Interviewer: The target is oxidized purine nucleoside triphosphate hydrolase from Deinococcus: MKRCAVLLPTDGKRVLLGLKKRGFGQGKIVELGGKIEPGESPDDTARRELHEESNLQALDTHAAGEVIFEFSARPDLNLHVFVFVTHRWEGVPCESDEIAPEWFETAALPYARMWADAPHWLPQVLRGEQVKYRFVFADDGETIAQITLLEEHAH

The starting nanobody, numbered sequentially like the target, is: QVQLVESGGGLVQAGGSLRLSCAASGRRSLNFFMGWFRQAPGKERESVAAIFPATGITHYADSVKGRFTISRDNSKNTVYLQMNSLKPEDTAVYYCAAGRTLTIDDLTGFAYWGQGTQVTVSS

In silico complex, binder last:
Amino acid sequence: MKRCAVLLPTDGKRVLLGLKKRGFGQGKIVELGGKIEPGESPDDTARRELHEESNLQALDTHAAGEVIFEFSARPDLNLHVFVFVTHRWEGVPCESDEIAPEWFETAALPYARMWADAPHWLPQVLRGEQVKYRFVFADDGETIAQITLLEEHAH
Amino acid sequence: QVQLVESGGGLVQAGGSLRLSCAASGRRSLNFFMGWFRQAPGKERESVAAIFPATGITHYADSVKGRFTISRDNSKNTVYLQMNSLKPEDTAVYYCAAGRTLTIDDLTGFAYWGQGTQVTVSS
Repeated sequence: MKRCAVLLPTDGKRVLLGLKKRGFGQGKIVELGGKIEPGESPDDTARRELHEESNLQALDTHAAGEVIFEFSARPDLNLHVFVFVTHRWEGVPCESDEIAPEWFETAALPYARMWADAPHWLPQVLRGEQVKYRFVFADDGETIAQITLLEEHAH
Repeated sequence: QVQLVESGGGLVQAGGSLRLSCAASGRRSLNFFMGWFRQAPGKERESVAAIFPATGITHYADSVKGRFTISRDNSKNTVYLQMNSLKPEDTAVYYCAAGRTLTIDDLTGFAYWGQGTQVTVSS
């Protein structure tokens, strides 16, 4: 299963997301992130990908949990995503070849333009909560067929 | 172990309203999908509605869309079913359910069940 990390810059009122300009999921608004490279921790990946895709340099990171995506029709696309939040960063968002970053209000997230899983976990993460979920996408690759709440951690 | 206690059932005339409550106790309240099911005499139990209390996202069976509303009060670990425009065909024992997995198409996957509360809609 491919391992990825994402990093969500947020001040509680806004969050930075991005329009995916090419590849799988082109045209959707997605979290900023990417594949974990050999020798990287998930945190390393989250920081590196945020900088590469948006020019932002995170000054902190907070682990916010994990989401697993399974595609019934395309199990080769299955993902294990480590989720991080940053509350402090430097720089101004800049567009890259892969992603056009955009600020969205946390009270008005663009779910119609995002993958169908996002409403089920993104609000919790933006409230500072931890998530650990598995989503199974239906055969159409777009609708959610099943949601599983994974192991709960003692906090 | 999750324990579920339903309340709010009763007798009501067609066109009337009732609100069912389901109090959840035991362990962590926000880590479960919650749902309502019903079973009429001589019929199979059917799903009515589901909610994920942590996000407030709801799902409904087609037969109740626009008439029933599932909601939650996380401070009380309680889920509600507001039933409006009741019809005699809504007569059933209503069950609260909880589970860690929700299959969206048929609103199944629930592992914990309450004892049920009777709703009777007279014509």

Designer: Every structure and binding outcome here is computed, not measured.

Interviewer: Should the binder's Arg28 to Thr with Phe33 to Ala count as a gain-of-binding mutant?

Designer: No, it is predicted to lose heavily, with no reliable docked position. In CDR1, Arg28 lies against target Glu152, and Phe33 against target Ile147 and Leu149. Losing a positive charge or a large hydrophobic ring could each be costly. The starting design remains our template.

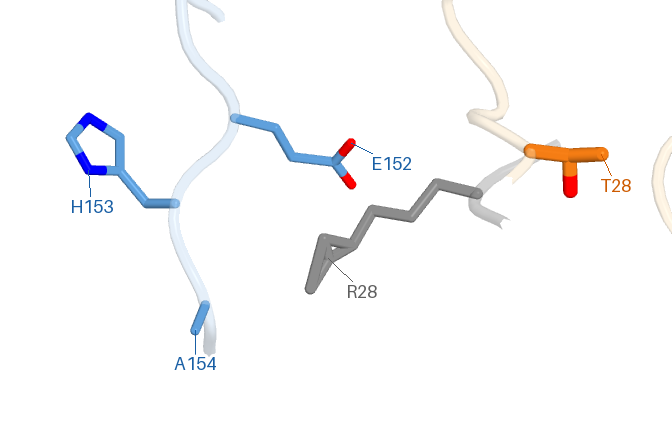
Arg28 to Thr, overlaid on the earlier pose near target Glu152, with the old side chain gray, the new orange and target residues blue. Dashes in these pictures mark polar contacts in a single prediction; the discussion ignores those that don't recur across predictions.

Interviewer: Would ordering Ile57 to Leu with Leu102 to Gln give me a better binder?

Designer: No, a much worse one is predicted, and its placement is uncertain. Ile57 in CDR2 rests on target Pro119 and His120, while Leu102 in CDR3 makes a backbone hydrogen bond with target Ile147. Glutamine could make that bond too, so the contacts leave the loss unexplained.

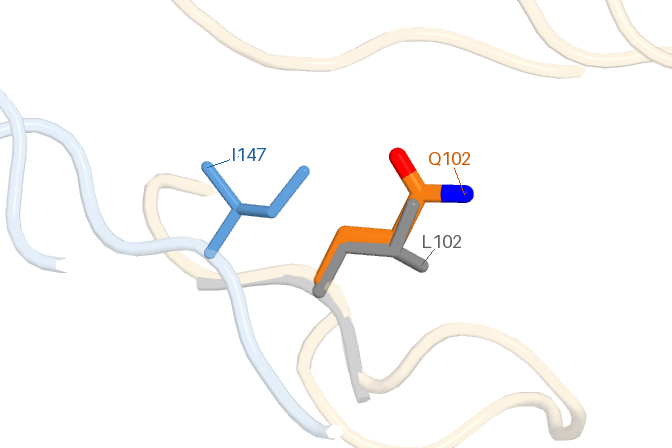
Leu102 to Gln beside target Ile147.

Interviewer: Would Asn31 to Val with Leu102 to Ser tighten or loosen the grip?

Designer: Loosen it greatly, the prediction says, again without a trustworthy pose. Asn31 only grazes target Leu149 and Glu152. Both mutants with a polar residue at 102 fare badly, so leucine may support the loop, though neither isolates it.

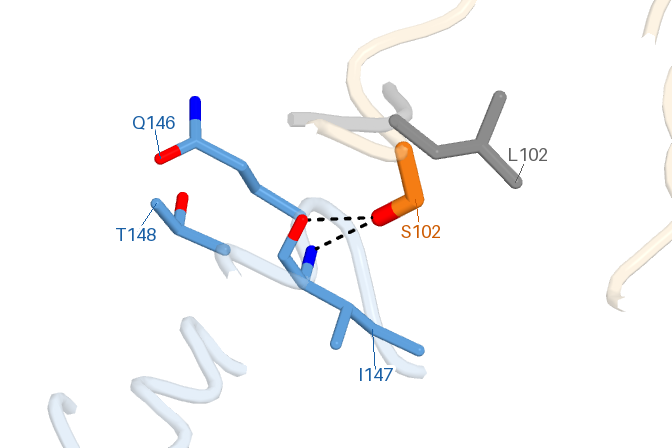
Leu102 to Ser beside target Gln146, Ile147 and Thr148.

Interviewer: Does Arg27 to Asp with Ala54 to Glu improve recognition?

Designer: No, predicted recognition worsens sharply. Position 27 loses its faint contact with target Glu152. Glu54 keeps alanine's contact with target Gln124 but sits near target Glu129. Both swaps add negative charge near glutamates, suggesting repulsion.

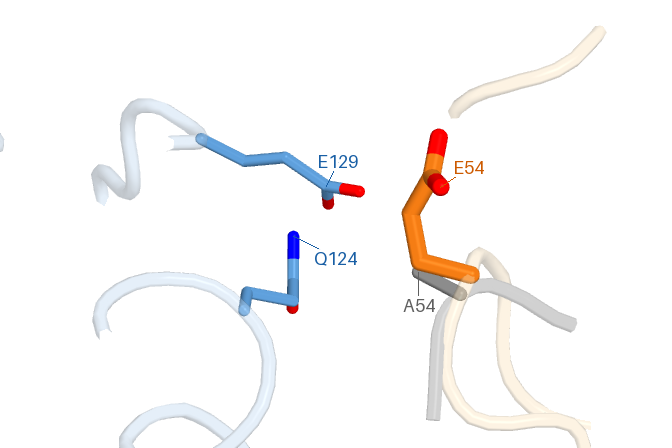
Ala54 to Glu near target Gln124 and Glu129.

Interviewer: Does Ile57 to Pro with Ile104 to Tyr hurt binding?

Designer: Yes, badly, in the model. Pro57 keeps target His120 but loses Pro119. Tyr104 keeps target Ile144 but loses packing and a backbone bond with Ala145, perhaps through its bulk. Binder Thr103 also loses its hydrogen bond to target Gln146. New bonds from binder Thr55 to target Arg127 and Glu129 evidently don't compensate.

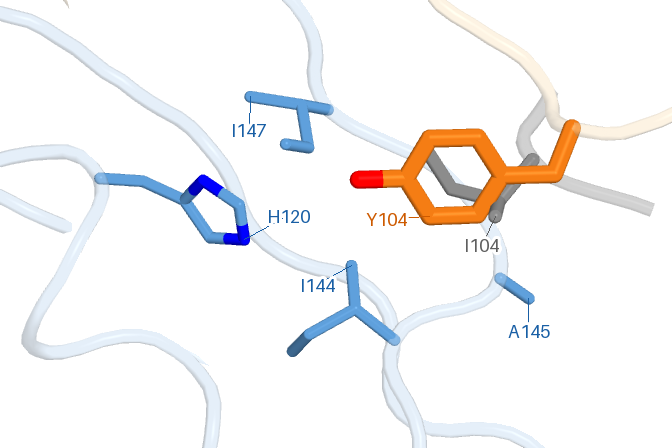
Ile104 to Tyr among target Ile144, Ala145 and Ile147.

Interviewer: Could Phe52 to Leu with Ala54 to Phe boost binding?

Designer: No, predicted binding is weaker. Phe52 sits against target Tyr133 and Leu149, whereas Leu52 meets only His120. Phe54 just keeps alanine's contact with target Gln124, so the new ring seems no substitute for the old.

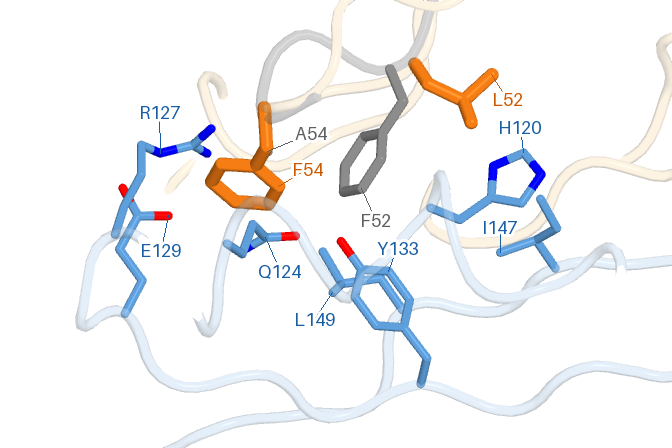
Phe52 to Leu and Ala54 to Phe near target His120, Gln124, Tyr133 and Leu149.

Interviewer: Is Ile57 to Val with Ile104 to Leu a gain-of-binding mutant?

Designer: Yes, a gain is predicted, and this becomes the template. Val57 still covers target Pro119 and His120. Leu104 keeps target Ile144 and the backbone bond to Ala145, while trading packing on Ala145 for Ile147. Leucine's branching may suit that hydrophobic patch, though either swap could be responsible.

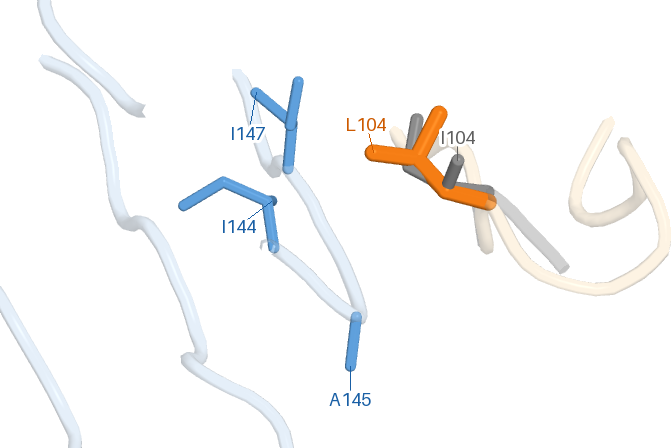
Ile104 to Leu among target Ile144, Ala145 and Ile147.

Interviewer: Would Arg28 to Asn with Arg100 to Asn give me a better binder than that?

Designer: No, a worse one is expected. Position 28 has no lasting contact either way. Asn100 preserves the backbone bond to target Leu149 but gives up arginine's packing and salt bridge with target Glu152, the likelier cause.

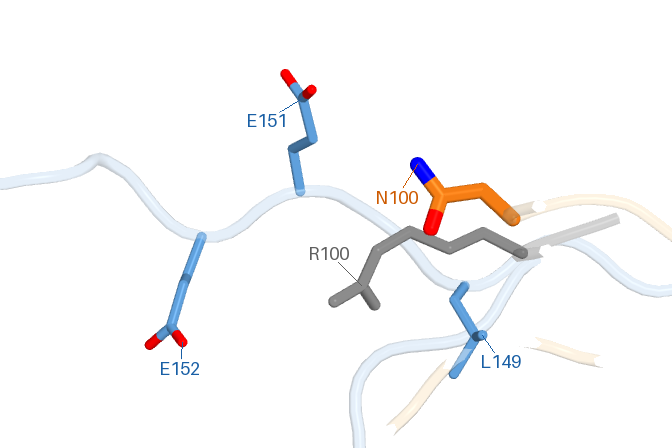
Arg100 to Asn near target Leu149, Glu151 and Glu152.

Interviewer: Would Ala54 to Gln with Thr101 to His tighten or loosen the grip?

Designer: Loosen it considerably, by prediction. Gln54 keeps a backbone bond to target Arg127 but leaves Gln124. His101 still bonds to target Thr148, but packs there instead of on Gln146, and binder Thr103 loses its Gln146 bond. These spots may prefer small side chains.

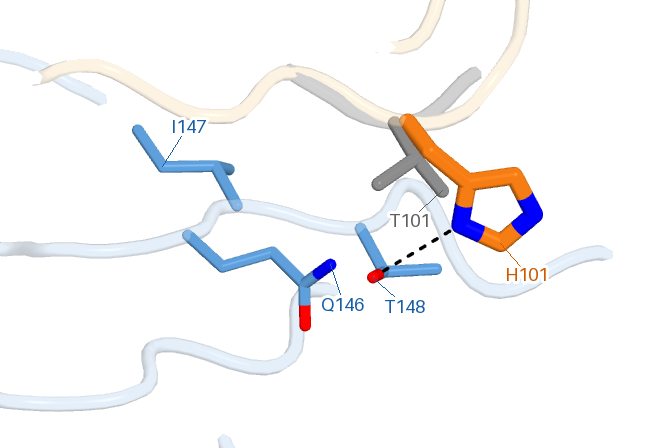
Thr101 to His along target Gln146, Ile147 and Thr148.

Interviewer: Does Asn31 to Phe with Phe52 to Leu improve recognition?

Designer: No, computed recognition is far worse. Phe31 only brushes target Leu149, and Leu52 again trades target Tyr133 and Leu149 for His120. Binder Phe33 also slips off Leu149, suggesting that the hydrophobic cluster loosens.

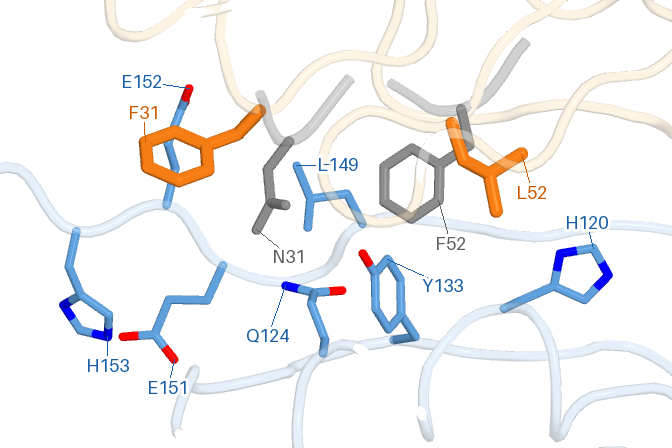
Asn31 to Phe and Phe52 to Leu near target His120, Tyr133 and Leu149.

Interviewer: Does Val57 to Ile with Asp105 to Pro hurt binding?

Designer: No, it is predicted to help, and both swaps enter the template. The restored Ile57 meets target Pro119 and His120 as valine does, and position 105 has no steady contact before or after. Binder Ala54 and Leu104 even lose packing on target Gln124 and Ile147, respectively. The contacts don't explain the gain, though proline might stiffen CDR3.

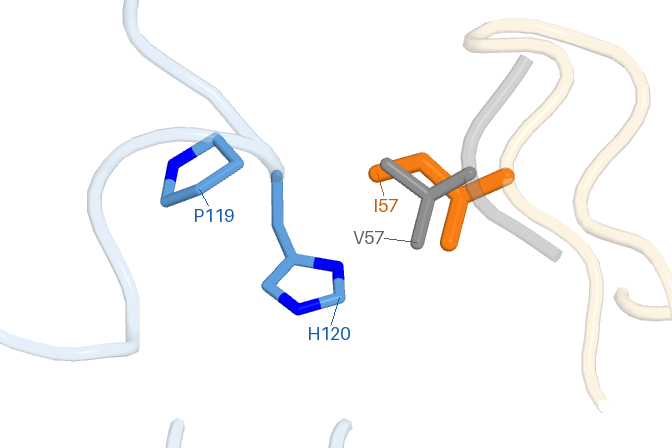
Val57 to Ile against target Pro119 and His120.

Interviewer: Could Thr55 to Arg with Leu104 to Ile boost binding?

Designer: No, predicted binding falls steeply. Position 55 exchanges packing on target Gln124 for a backbone bond to Arg127. Ile104 keeps the backbone bond to target Ala145 but moves from Ile144 to Ile147. The binder's aromatics gain some contacts, yet Phe52 loses target Leu149 and Thr103 loses its bond to target Gln146. Neither swap can be singled out.

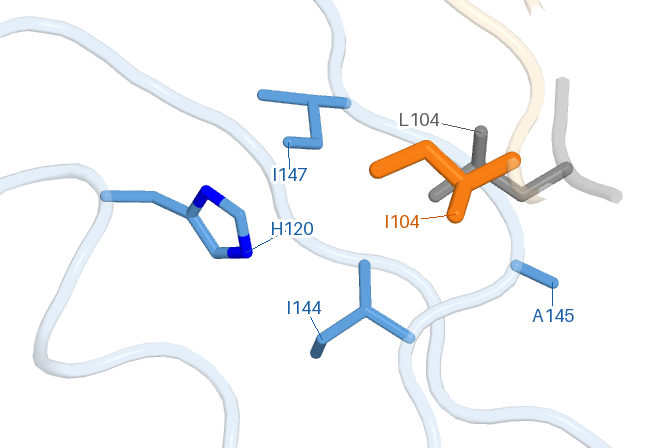
Leu104 to Ile among target Ile144, Ala145 and Ile147.

Interviewer: Should Pro53 to Leu with Thr55 to Arg count as a gain-of-binding mutant?

Designer: Yes, it gains in the model and becomes the template. Thr55 packs only on target Gln124. Arg55 also reaches His120 and Pro123 and bonds to Pro119's backbone, despite the target's positive Arg127 nearby. Binder Asn31 gains a hydrogen bond to target Tyr133 and packs on it and Leu149. Position 53 makes no steady contact either way, but replacing proline may let the loop settle differently. Given the previous mutant, arginine's value seems to depend on its companions.

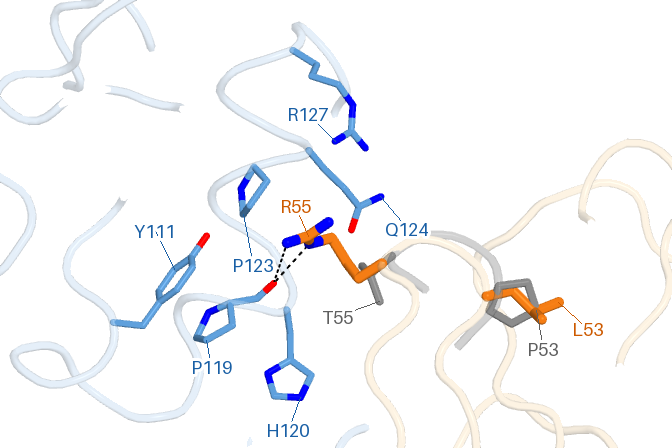
Pro53 to Leu and Thr55 to Arg near target Pro119, His120, Pro123, Gln124 and Arg127.

Interviewer: Would ordering Phe33 to Tyr with Phe52 to Leu give me a better binder?

Designer: No, a far worse one is predicted. Both positions keep target Leu149, but 33 loses Ile147 and 52 loses His120 and Tyr133. Binder Asn31 trades target Tyr133 for a bond to Leu150's backbone, and binder Arg55 loses its bond to target Pro119. The patch may accommodate neither an added hydroxyl nor a missing ring.

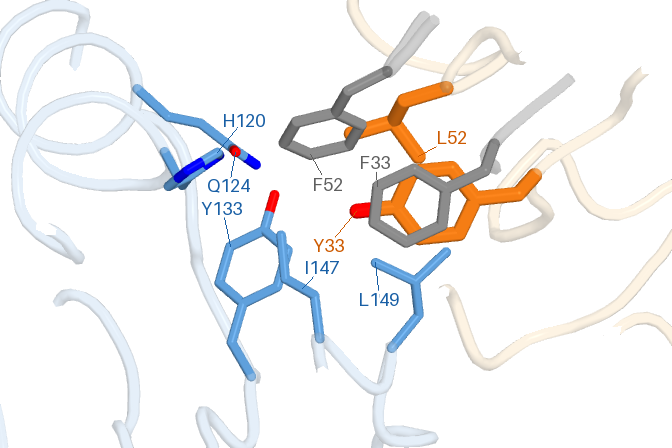
Phe33 to Tyr and Phe52 to Leu near target His120, Tyr133, Ile147 and Leu149.

Interviewer: Would Arg28 to Tyr with Phe33 to Ile tighten or loosen the grip?

Designer: Loosen it greatly, as modelled. Position 28 loses only a glancing contact with target Glu152. Ile33 keeps target Leu149 but not Ile147, and binder Phe52 shifts onto Ile147 while both it and Asn31 leave target Tyr133. Phenylalanine's shape probably matters beyond its hydrophobicity.

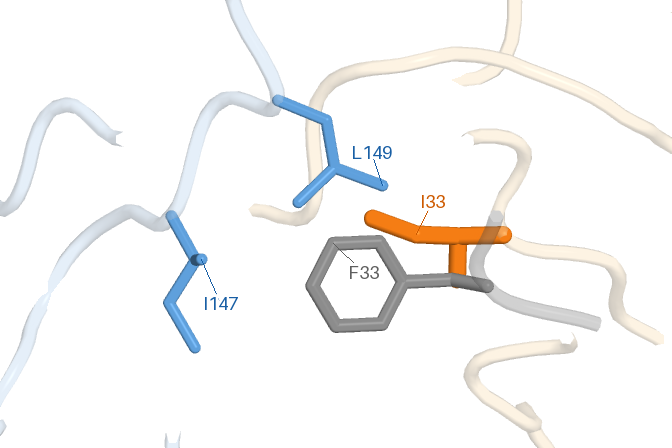
Phe33 to Ile beside target Ile147 and Leu149.

Interviewer: Does Phe52 to Leu with Leu102 to Val improve recognition?

Designer: No, predicted recognition drops sharply and the binder shifts position. Val102 retains the backbone bond to target Ile147. Leu52 merely skims target His120 and Ile147, and both it and binder Asn31 lose target Tyr133 and Leu149. Every Leu52 mutant loses Tyr133 contact there, which implicates the missing ring, although that swap never appears alone.

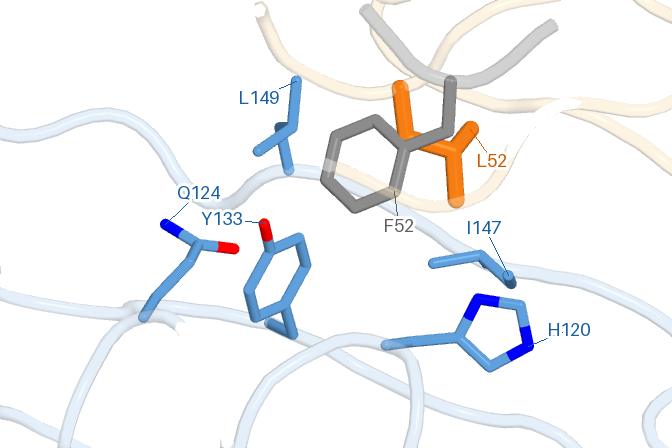
Phe52 to Leu near target His120, Tyr133, Ile147 and Leu149.

Interviewer: Does Phe32 to Arg with Leu104 to Trp hurt binding?

Designer: Yes, severely, by prediction, and no dependable pose emerges. Phe32 has only slight contact with target Leu149 and Glu152, while Leu104 nestles against target Ile144 and Ala145. Tryptophan may be too bulky there, as tyrosine seems to be, but Arg32 could also disturb CDR1.

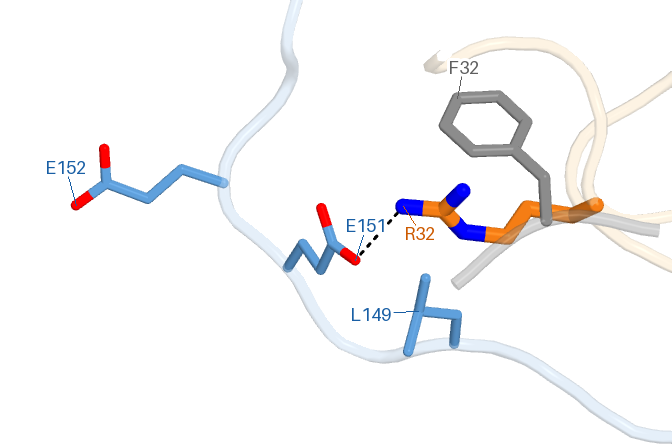
Phe32 to Arg near target Leu149, Glu151 and Glu152.

Interviewer: Which design comes out best overall?

Designer: The one carrying Pro53 to Leu, Thr55 to Arg, Ile104 to Leu and Asp105 to Pro, predicted to bind far better than the start, with a confidently modelled interface: QVQLVESGGGLVQAGGSLRLSCAASGRRSLNFFMGWFRQAPGKERESVAAIFLARGITHYADSVKGRFTISRDNSKNTVYLQMNSLKPEDTAVYYCAAGRTLTLPDLTGFAYWGQGTQVTVSS

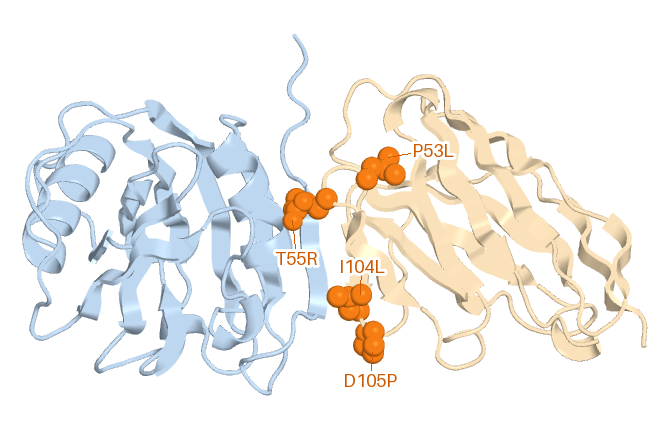
The final complex, target pale blue and binder pale orange, with side chains that differ from the start as orange spheres.

Interviewer: What does this target want from a binder?

Designer: The predictions favor CDR3 running along the target's strand, with binder positions 100, 102 and 104 making backbone bonds to target Leu149, Ile147 and Ala145. They favor Arg100 opposite target Glu152, small threonines at 101 and 103 beside target Gln146, and leucines at 102 and 104, followed by Pro105.

The binder's Phe33 and Phe52 cover the hydrophobic patch of target Ile147, Leu149 and Tyr133, with Asn31 bonding to that tyrosine. Against the helical region around target Pro119 and His120, the predictions favor isoleucine or valine at 57, and Arg55 when accompanied by Leu53 and Leu104.

They disfavor replacing either phenylalanine, enlarging Ala54, putting polar residues at 102 or aromatics at 104, and placing acids near target Glu129 or Glu152. Because the swaps all come in pairs, each single-position preference remains an inference.